Shaping a minibinder against a colicin D immunity protein domain

The target is a Pseudomonas protein containing a colicin D immunity protein domain, and the sequence used here may cover just one domain of it. Its binding site spans helices and loops, mixing aromatic rings with many acidic side chains and a few basic ones.

Target sequence: MDETISSYMILIKGYLAGAYSLERFSELYFELFKNEQSPLFEEAYGILDKLFGDLDAFTTNERLLQSDPDYYLGAEQVRHCIWCAYEALKGC

The starting minibinder, 66 residues long: GLEQKIFDLLVQLIEAERAGDEEAVQITKMKLHKASEAYAEENGLKPRELFELHAAYYRYVDAALQ

The two are predicted to dock like this:
């Protein structure tokens, strides 16, 4: 497993195990992805970029959730996205 | 076109971020996502290429709004 992918897997696994809040996970994830300087396999990049976008779409604002339900994600939906990214990364 | 729209939305995003307007940030991110998906589809951009475009435009706009 690529050392860079391991960092993401460790972060995600910690979230799934309940080590920190969704908001804290998002902060750590954004910092990790924005500061990524190592090349990633294209498939892994796609998985990680999609999760970045899913976290960007997270909102607790009910008005926004209702305004565009095809885009905005609630907490339970984002938790599912995180799990899906974890499973997809295992196939890398 | 879509490239100009993405540029204009990044201006709006940075202005909303600087104002601390969380709702405006979330709305602008939604609009930026939709414009960017259309742009990437139209131009055959890979996710990495699109991210690099956003990063370059963001840096340019952030500096220009000093």
């Amino acid at each position: 497993m690529d050392e860079t992918i391991s960092s993401y897997m460790i972060l995600i696994k910690g979230y799934l195990a309940g080590a920190y809040s969704l908001e804290r996970f998002s902060e750590l994830y954004f910092e990790l992805f924005k500061n990524e300087q190592s090349p990633l396999f294209e498939e892994a990049y796609g998985i990680l970029d999609k999760l970045f976008g899913d976290l960007d779409a997270f909102t607790t604002n009910e008005r926004l959730l209702q305004s565009d339900p095809d885009y905005y994600l609630g907490a339970e939906q984002v938790r599912h996205c995180i799990w899906c990214a974890y499973e997809a990364l295992k196939g890398c | 076109g879509l490239e100009q729209k993405i540029f204009d939305l990044l201006v709006q995003l940075i202005e909303a971020e600087r104002a601390g307007d969380e709702e405006a940030v979330q709305i602008t991110k939604m609009k930026l996502h939709k414009a960017s998906e259309a742009y990437a589809e139209e131009n055959g951009l890979k996710p990495r290429e699109l991210f690099e475009l956003h990063a370059a435009y963001y840096r340019y706009v952030d500096a220009a709004l000093q």

Every structure and every effect on binding described here is computed, not measured.

At the start, the binder meets the target with two helices. On helix 2, Glu23, Gln26 and Ile27 face the target's stretch from Thr59 to Leu64, Lys29 pairs with target Asp56, and Met30 and His33 rest against target Tyr71. On helix 3, Pro47 and Arg48 lie against target Tyr45, and Phe51 meets target Phe33. Mutations are always in the binder, and each variant is made from the best design so far, which we call the template.

We begin with Met30→Arg and Ala55→Met. Met30 lies against target Tyr71 and Tyr72, while Ala55 has no steady contact. Grafting the pair onto the template improves its predicted grip, and both are carried forward. Arg30 keeps the tyrosines and adds a salt bridge to target Asp68, and Met55 reaches target Lys34. Arginine plausibly suits this spot because its long stem can cover rings while its tip meets a carboxylate, but the two mutations cannot be credited separately.

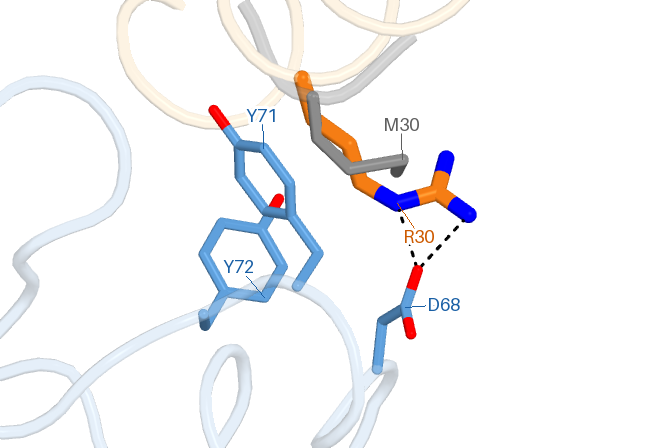
Met30→Arg beside target Asp68, Tyr71 and Tyr72, with the old side chain in gray, the new one in orange and target residues in blue. These views use one predicted model apiece and draw its polar contacts as dashes; the text follows the consensus of the predictions, so the two can differ.

The next variant combines His33→Tyr, Arg48→Val, Tyr58→Asn and Asp62→Tyr. His33 touches target Tyr71 and Arg48 touches target Tyr45; the other two have no regular partner. Binding here is predicted to be far weaker than the template's, so the template stays. No reliable bound arrangement emerges. A short, branched valine may be unable to cover Tyr45 as arginine does, though any of the four changes could contribute.

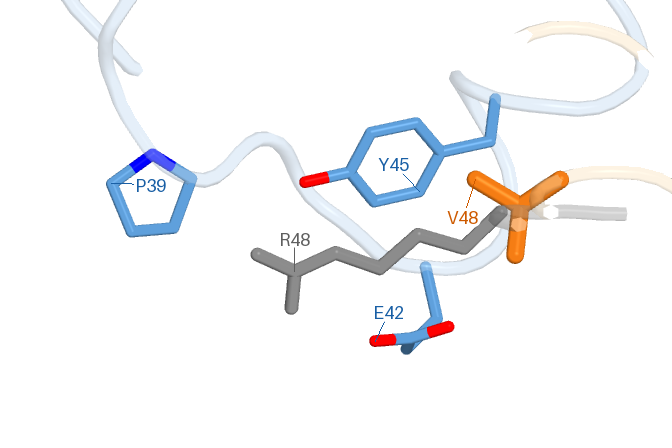
Arg48→Val, overlaid on the template's pose, with target Pro39, Glu42 and Tyr45.

Now take Arg30→Glu, Lys34→Asn, Arg48→Gln and Phe51→Gln. Arg30 pairs with target Asp68, which the binder's Lys34 only grazes, while Arg48 and Phe51 lean on target Tyr45 and Phe33 respectively. With these mutations present, the binder's hold is expected to loosen greatly, and none is kept. Its position on the target becomes uncertain. Placing an acid beside Asp68 and removing an aromatic ring are both plausible costs.

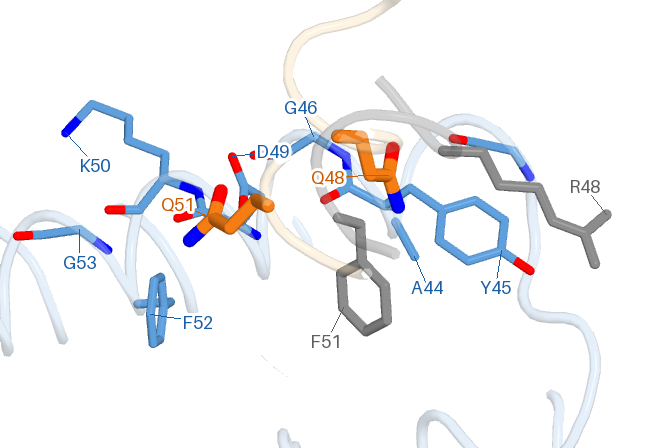
Phe51→Gln and Arg48→Gln, overlaid on the template's pose, near target Glu42, Tyr45, Asp49 and Phe52.

Lys29→His and His33→Phe alter neighbouring turns of helix 2, where Lys29 forms a salt bridge with target Asp56 and His33 touches target Tyr71. By prediction, this variant may well bind far less tightly than the template, and it is set aside. His29 offers Asp56 only a hydrogen bond, and Phe33 settles against target Phe52 and Gly53. The binder's Arg30 also leaves target Asp68 for Asp56, perhaps filling in for the lost positive charge. Mutations can thus rearrange the contacts of a residue that is itself unchanged.

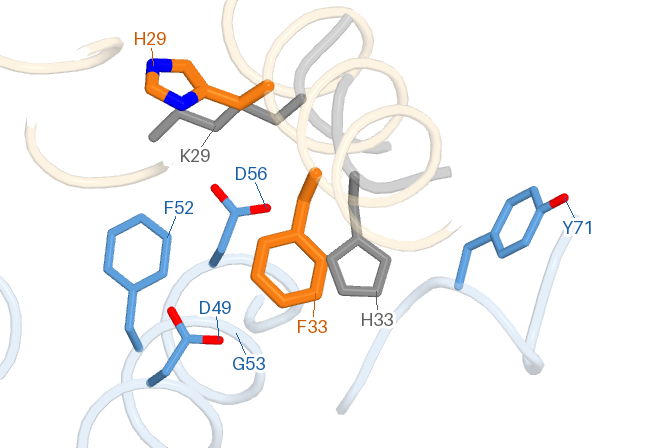
His33→Phe and Lys29→His with target Asp49, Phe52, Gly53, Asp56 and Tyr71.

Consider Gln26→Tyr, Ile27→Thr, Pro47→Asn and Phe51→Asn. Gln26 hydrogen-bonds to target Thr59 and shares target Leu64 with Ile27; Pro47 brushes target Tyr45, and Phe51 meets target Phe33. Next to the template, this variant is predicted to bind much worse, and it is dropped. It has no dependable placement. Both helices trade nonpolar side chains for small polar ones, which probably weakens packing in two places at once.

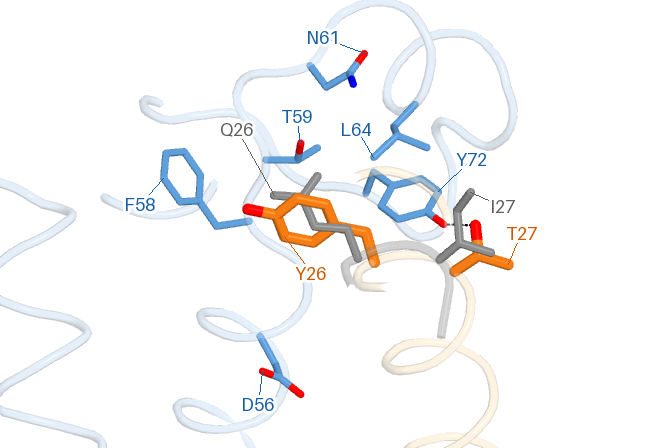
Gln26→Tyr and Ile27→Thr near target Thr59, Asn61, Leu64 and Tyr72.

Arg48→Ile comes with Leu50→His. Arg48 lies along target Tyr45, while Leu50 makes no lasting contact. Under these mutations, computed affinity falls steeply, and the template stands. There is no trustworthy complex to inspect. As with valine, a branched hydrocarbon may be a poor substitute for arginine near an acidic surface, but His50 could also disturb the binder's own fold.

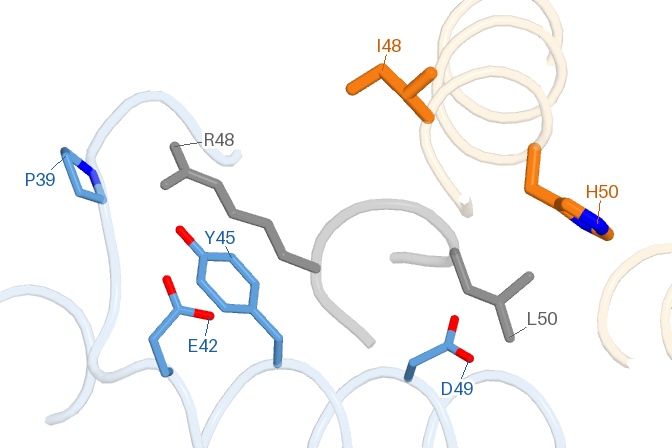
Arg48→Ile and Leu50→His, overlaid on the template's pose, with target Pro39, Glu42, Tyr45 and Asp49.

Arg30→Tyr replaces the residue that pairs with target Asp68 and covers target Tyr71 and Tyr72. Grafting it onto the template leaves the modelled grip about the same, so arginine stays. Tyr30 touches all three residues and hydrogen-bonds to Asp68. This suggests that a neutral hydrogen-bond donor can serve here about as well as a positive charge.

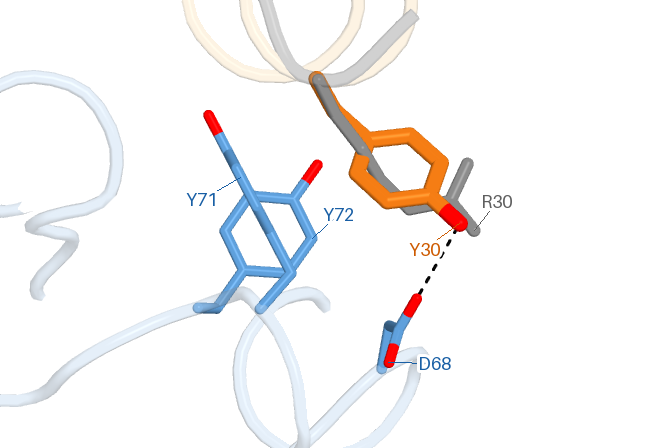
Arg30→Tyr with target Asp68, Tyr71 and Tyr72.

Arg30→Met and Arg48→Glu change the arginines facing target Asp68 and Tyr45 respectively. This variant's predicted binding is far weaker than the template's, and it is not adopted. Its docking is unresolved. Methionine cannot form the salt bridge, and Glu48 brings negative charge near target Glu42, so poorer charge matching is a reasonable guess.

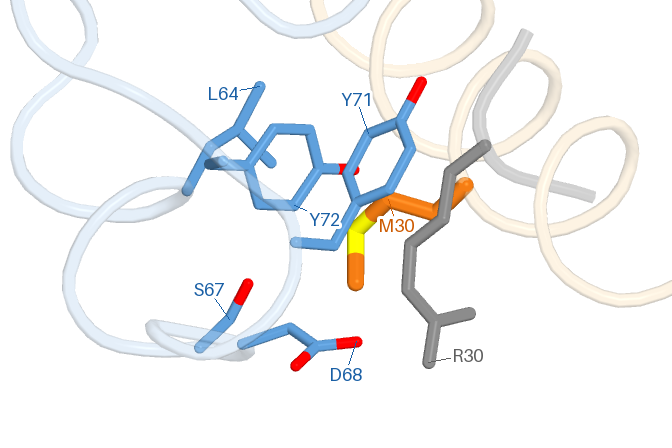
Arg30→Met, overlaid on the template's pose, near target Leu64, Asp68, Tyr71 and Tyr72.

Next come Glu3→Lys, Lys5→Gln, Glu52→Gln and Met55→Ala. Only Met55 steadily touches the target, at its Lys34. Provided all four are present, the predicted hold tightens, and this variant becomes the template. The restored Ala55 fits against target Phe33 and Lys34, binder Tyr58 reaches target Asp56, and binder Asp62 comes near the like-charged target Glu31. The smaller residue may let helix 3 sit closer, and removing two acids may suit an acidic target, but neither effect is isolated.

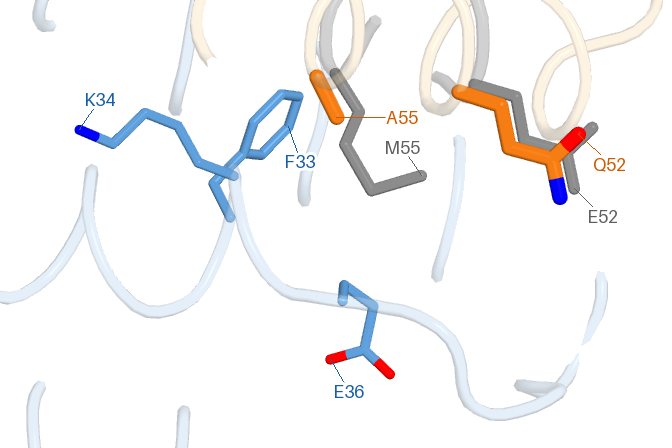
Met55→Ala and Glu52→Gln with target Phe33, Lys34 and Glu36.

We turn to Arg30→Pro, Lys34→Asn, Phe51→Pro and Asp62→Ala. Arg30 pairs with target Asp68, which binder Lys34 skims, and Asp62 forms a salt bridge with the target's Lys34. Phe51 now nestles among target Phe33, Glu36, Tyr45, Leu48 and Asp49. The computation says this variant may well bind far less tightly, so it is discarded. No convincing binding mode appears. Proline lacks the backbone hydrogen that a helix needs, so both contact helices may be distorted as well as stripped of contacts.

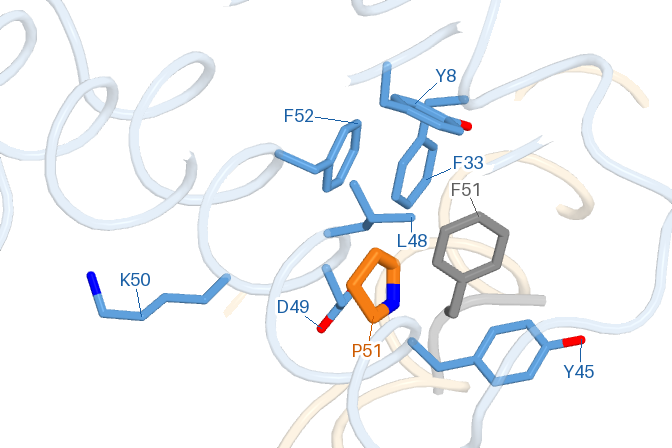
Phe51→Pro, overlaid on the template's pose, near target Phe33, Tyr45, Leu48 and Asp49.

Phe51→Trp enlarges the ring in that same pocket around target Phe33, Tyr45 and Leu48. Next to the template, the variant is modelled to bind worse, and phenylalanine remains. Trp51 keeps most of the partners but misses Leu48, and binder Ala55 loses target Lys34. The larger ring probably cannot seat as deeply.

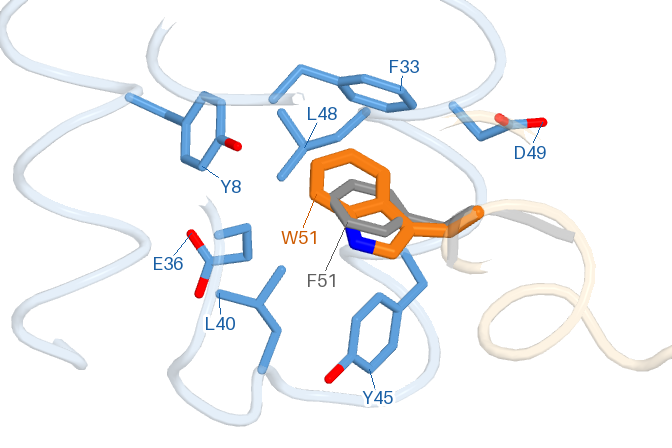
Phe51→Trp among target Tyr8, Phe33, Glu36, Leu40, Tyr45, Leu48 and Asp49.

Arg59→Phe changes a helix 3 residue that lies against target Lys34 and hydrogen-bonds to its backbone. Under this mutation, predicted affinity drops sharply, so arginine is retained. Phe59 finds no steady partner, and binder Ala55 and Tyr58 lose target Lys34 and Asp56 respectively, although binder Arg48 gains a backbone hydrogen bond with target Glu42. A phenyl ring cannot replace arginine's hydrogen bond, which likely helps fasten this end of the helix.

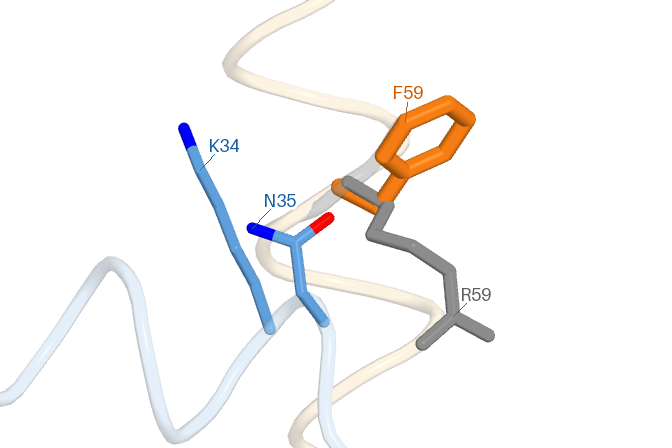
Arg59→Phe with target Lys34 and Asn35.

Ala55→Asp replaces the methyl group that sits against target Phe33 and Lys34. Grafting it onto the template greatly loosens the computed grip, and it is rejected. Asp55 makes no stable contact, the binder shifts, and its Phe51 loses target Glu36 and Tyr45. Despite the nearby lysine, stripping water from a carboxylate to press it against an aromatic ring is probably too costly.

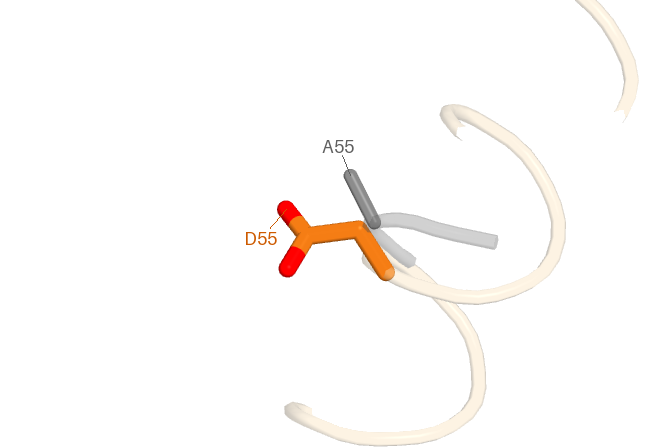
Ala55→Asp, with the template overlaid on the variant's pose and no target residue near enough to draw.

Glu17→Tyr lies on helix 1, where the glutamate has no steady contact with the target. Binding of this variant is predicted to be stronger than the template's, and the mutation is carried forward. Tyr17 has no steady contact either, so the contacts do not explain the gain. An indirect effect through charge or folding is possible.

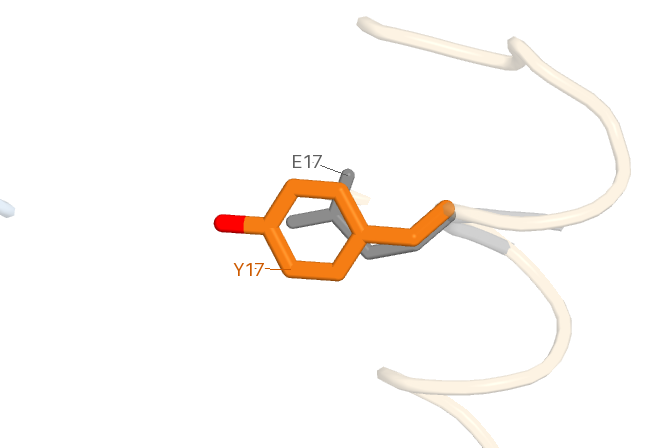
Glu17→Tyr, with no target residue near enough to draw.

Another variant joins Arg30→Phe, Phe51→Trp, Ala55→Leu and Arg59→Asp. Arg30 pairs with target Asp68, Phe51 fills the pocket beside target Phe33, and Ala55 and Arg59 both touch target Lys34. With these in place, the hold is expected to loosen greatly, and the template is unchanged. Phe30 keeps the packing without the salt bridge, Trp51 misses target Leu40 and Leu48, and Leu55 retains alanine's partners. Asp59 scarcely reaches target Lys34. The losses at 51 and 59 echo the single mutations there and may account for much of the decline.

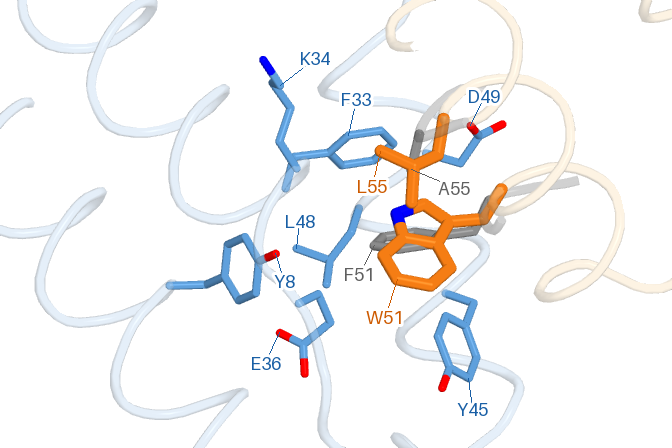
Phe51→Trp and Ala55→Leu near target Phe33, Lys34, Glu36, Tyr45, Leu48 and Asp49.

Glu23→Asp and Arg30→Asn shorten two side chains. Glu23 hydrogen-bonds to target Asn61 and pairs with target Arg63, while Arg30 pairs with target Asp68. As modelled, the variant may well bind about as tightly as the template, which stays. Asp23 keeps Asn61 but loses Arg63, and Asn30 hydrogen-bonds to target Asp68 and Tyr72 while still touching both tyrosines. The new hydrogen bonds may offset the lost salt bridges.

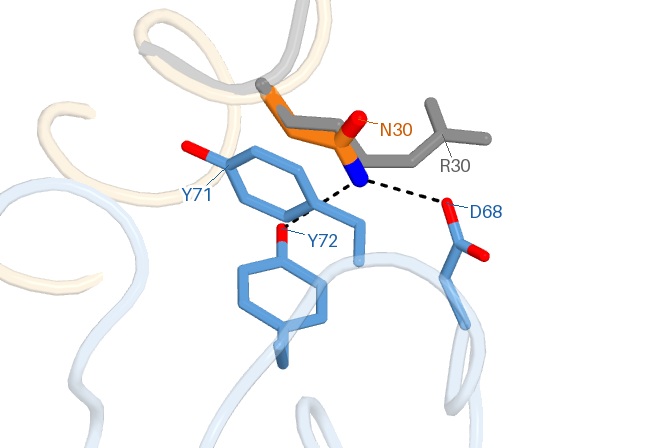
Arg30→Asn with target Asp68, Tyr71 and Tyr72.

Tyr58→Gly removes a ring that rests on target Phe52 and a hydroxyl that bonds to target Asp56. Next to the template, this variant is predicted to bind about equally well, and tyrosine stays. Gly58 only brushes target Lys34. The contacts do not explain why so large a deletion costs so little, a reminder that a visible interaction need not be an important one.

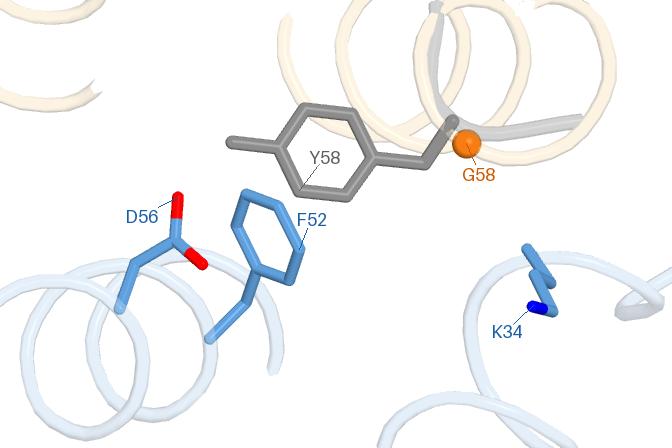
Tyr58→Gly with target Lys34, Phe52 and Asp56.

The best design overall carries Glu3→Lys, Lys5→Gln, Glu17→Tyr, Met30→Arg and Glu52→Gln. It is predicted to bind far better than the starting design, and its interface is modelled with confidence.

Final sequence: GLKQQIFDLLVQLIEAYRAGDEEAVQITKRKLHKASEAYAEENGLKPRELFQLHAAYYRYVDAALQ

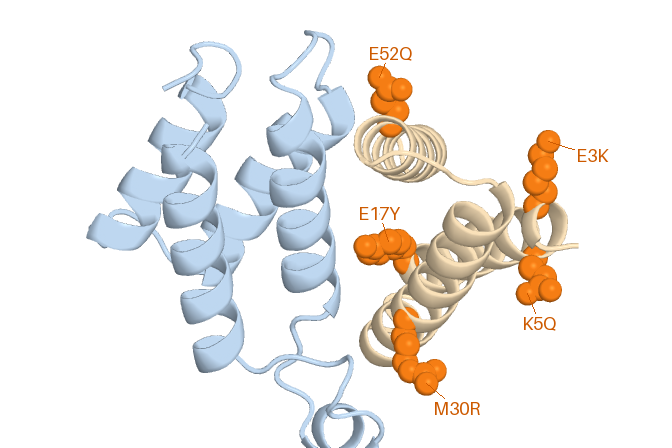
The whole final complex, with the target in pale blue, the binder in pale orange and side chains that differ from the start as orange spheres.

What does this target want from a binder? The predictions speak most clearly about helix 3. They favor phenylalanine over tryptophan at 51, in the pocket lined by target Phe33, Leu40, Tyr45 and Leu48; a small, uncharged residue at 55; and arginine at 59, reaching the backbone of target Lys34. They also favor keeping Arg48 against target Tyr45, although it is only ever changed alongside other residues. Binder Tyr58 appears dispensable.

On helix 2, the predictions favor a residue at 30 that covers target Tyr71 and Tyr72 while offering target Asp68 a positive charge or a hydrogen bond, as arginine, tyrosine and asparagine do. Combined mutations give weaker support for keeping Gln26 and Ile27 by target Leu64, Lys29 opposite target Asp56, and His33 by target Tyr71. They argue against aspartate at 55, phenylalanine at 59 and, less directly, acids at 30, 48 or 59, small polar residues at 51 and prolines within the contact helices. Positions away from the interface also deserve attention, since tyrosine at 17 is favored without steadily touching the target.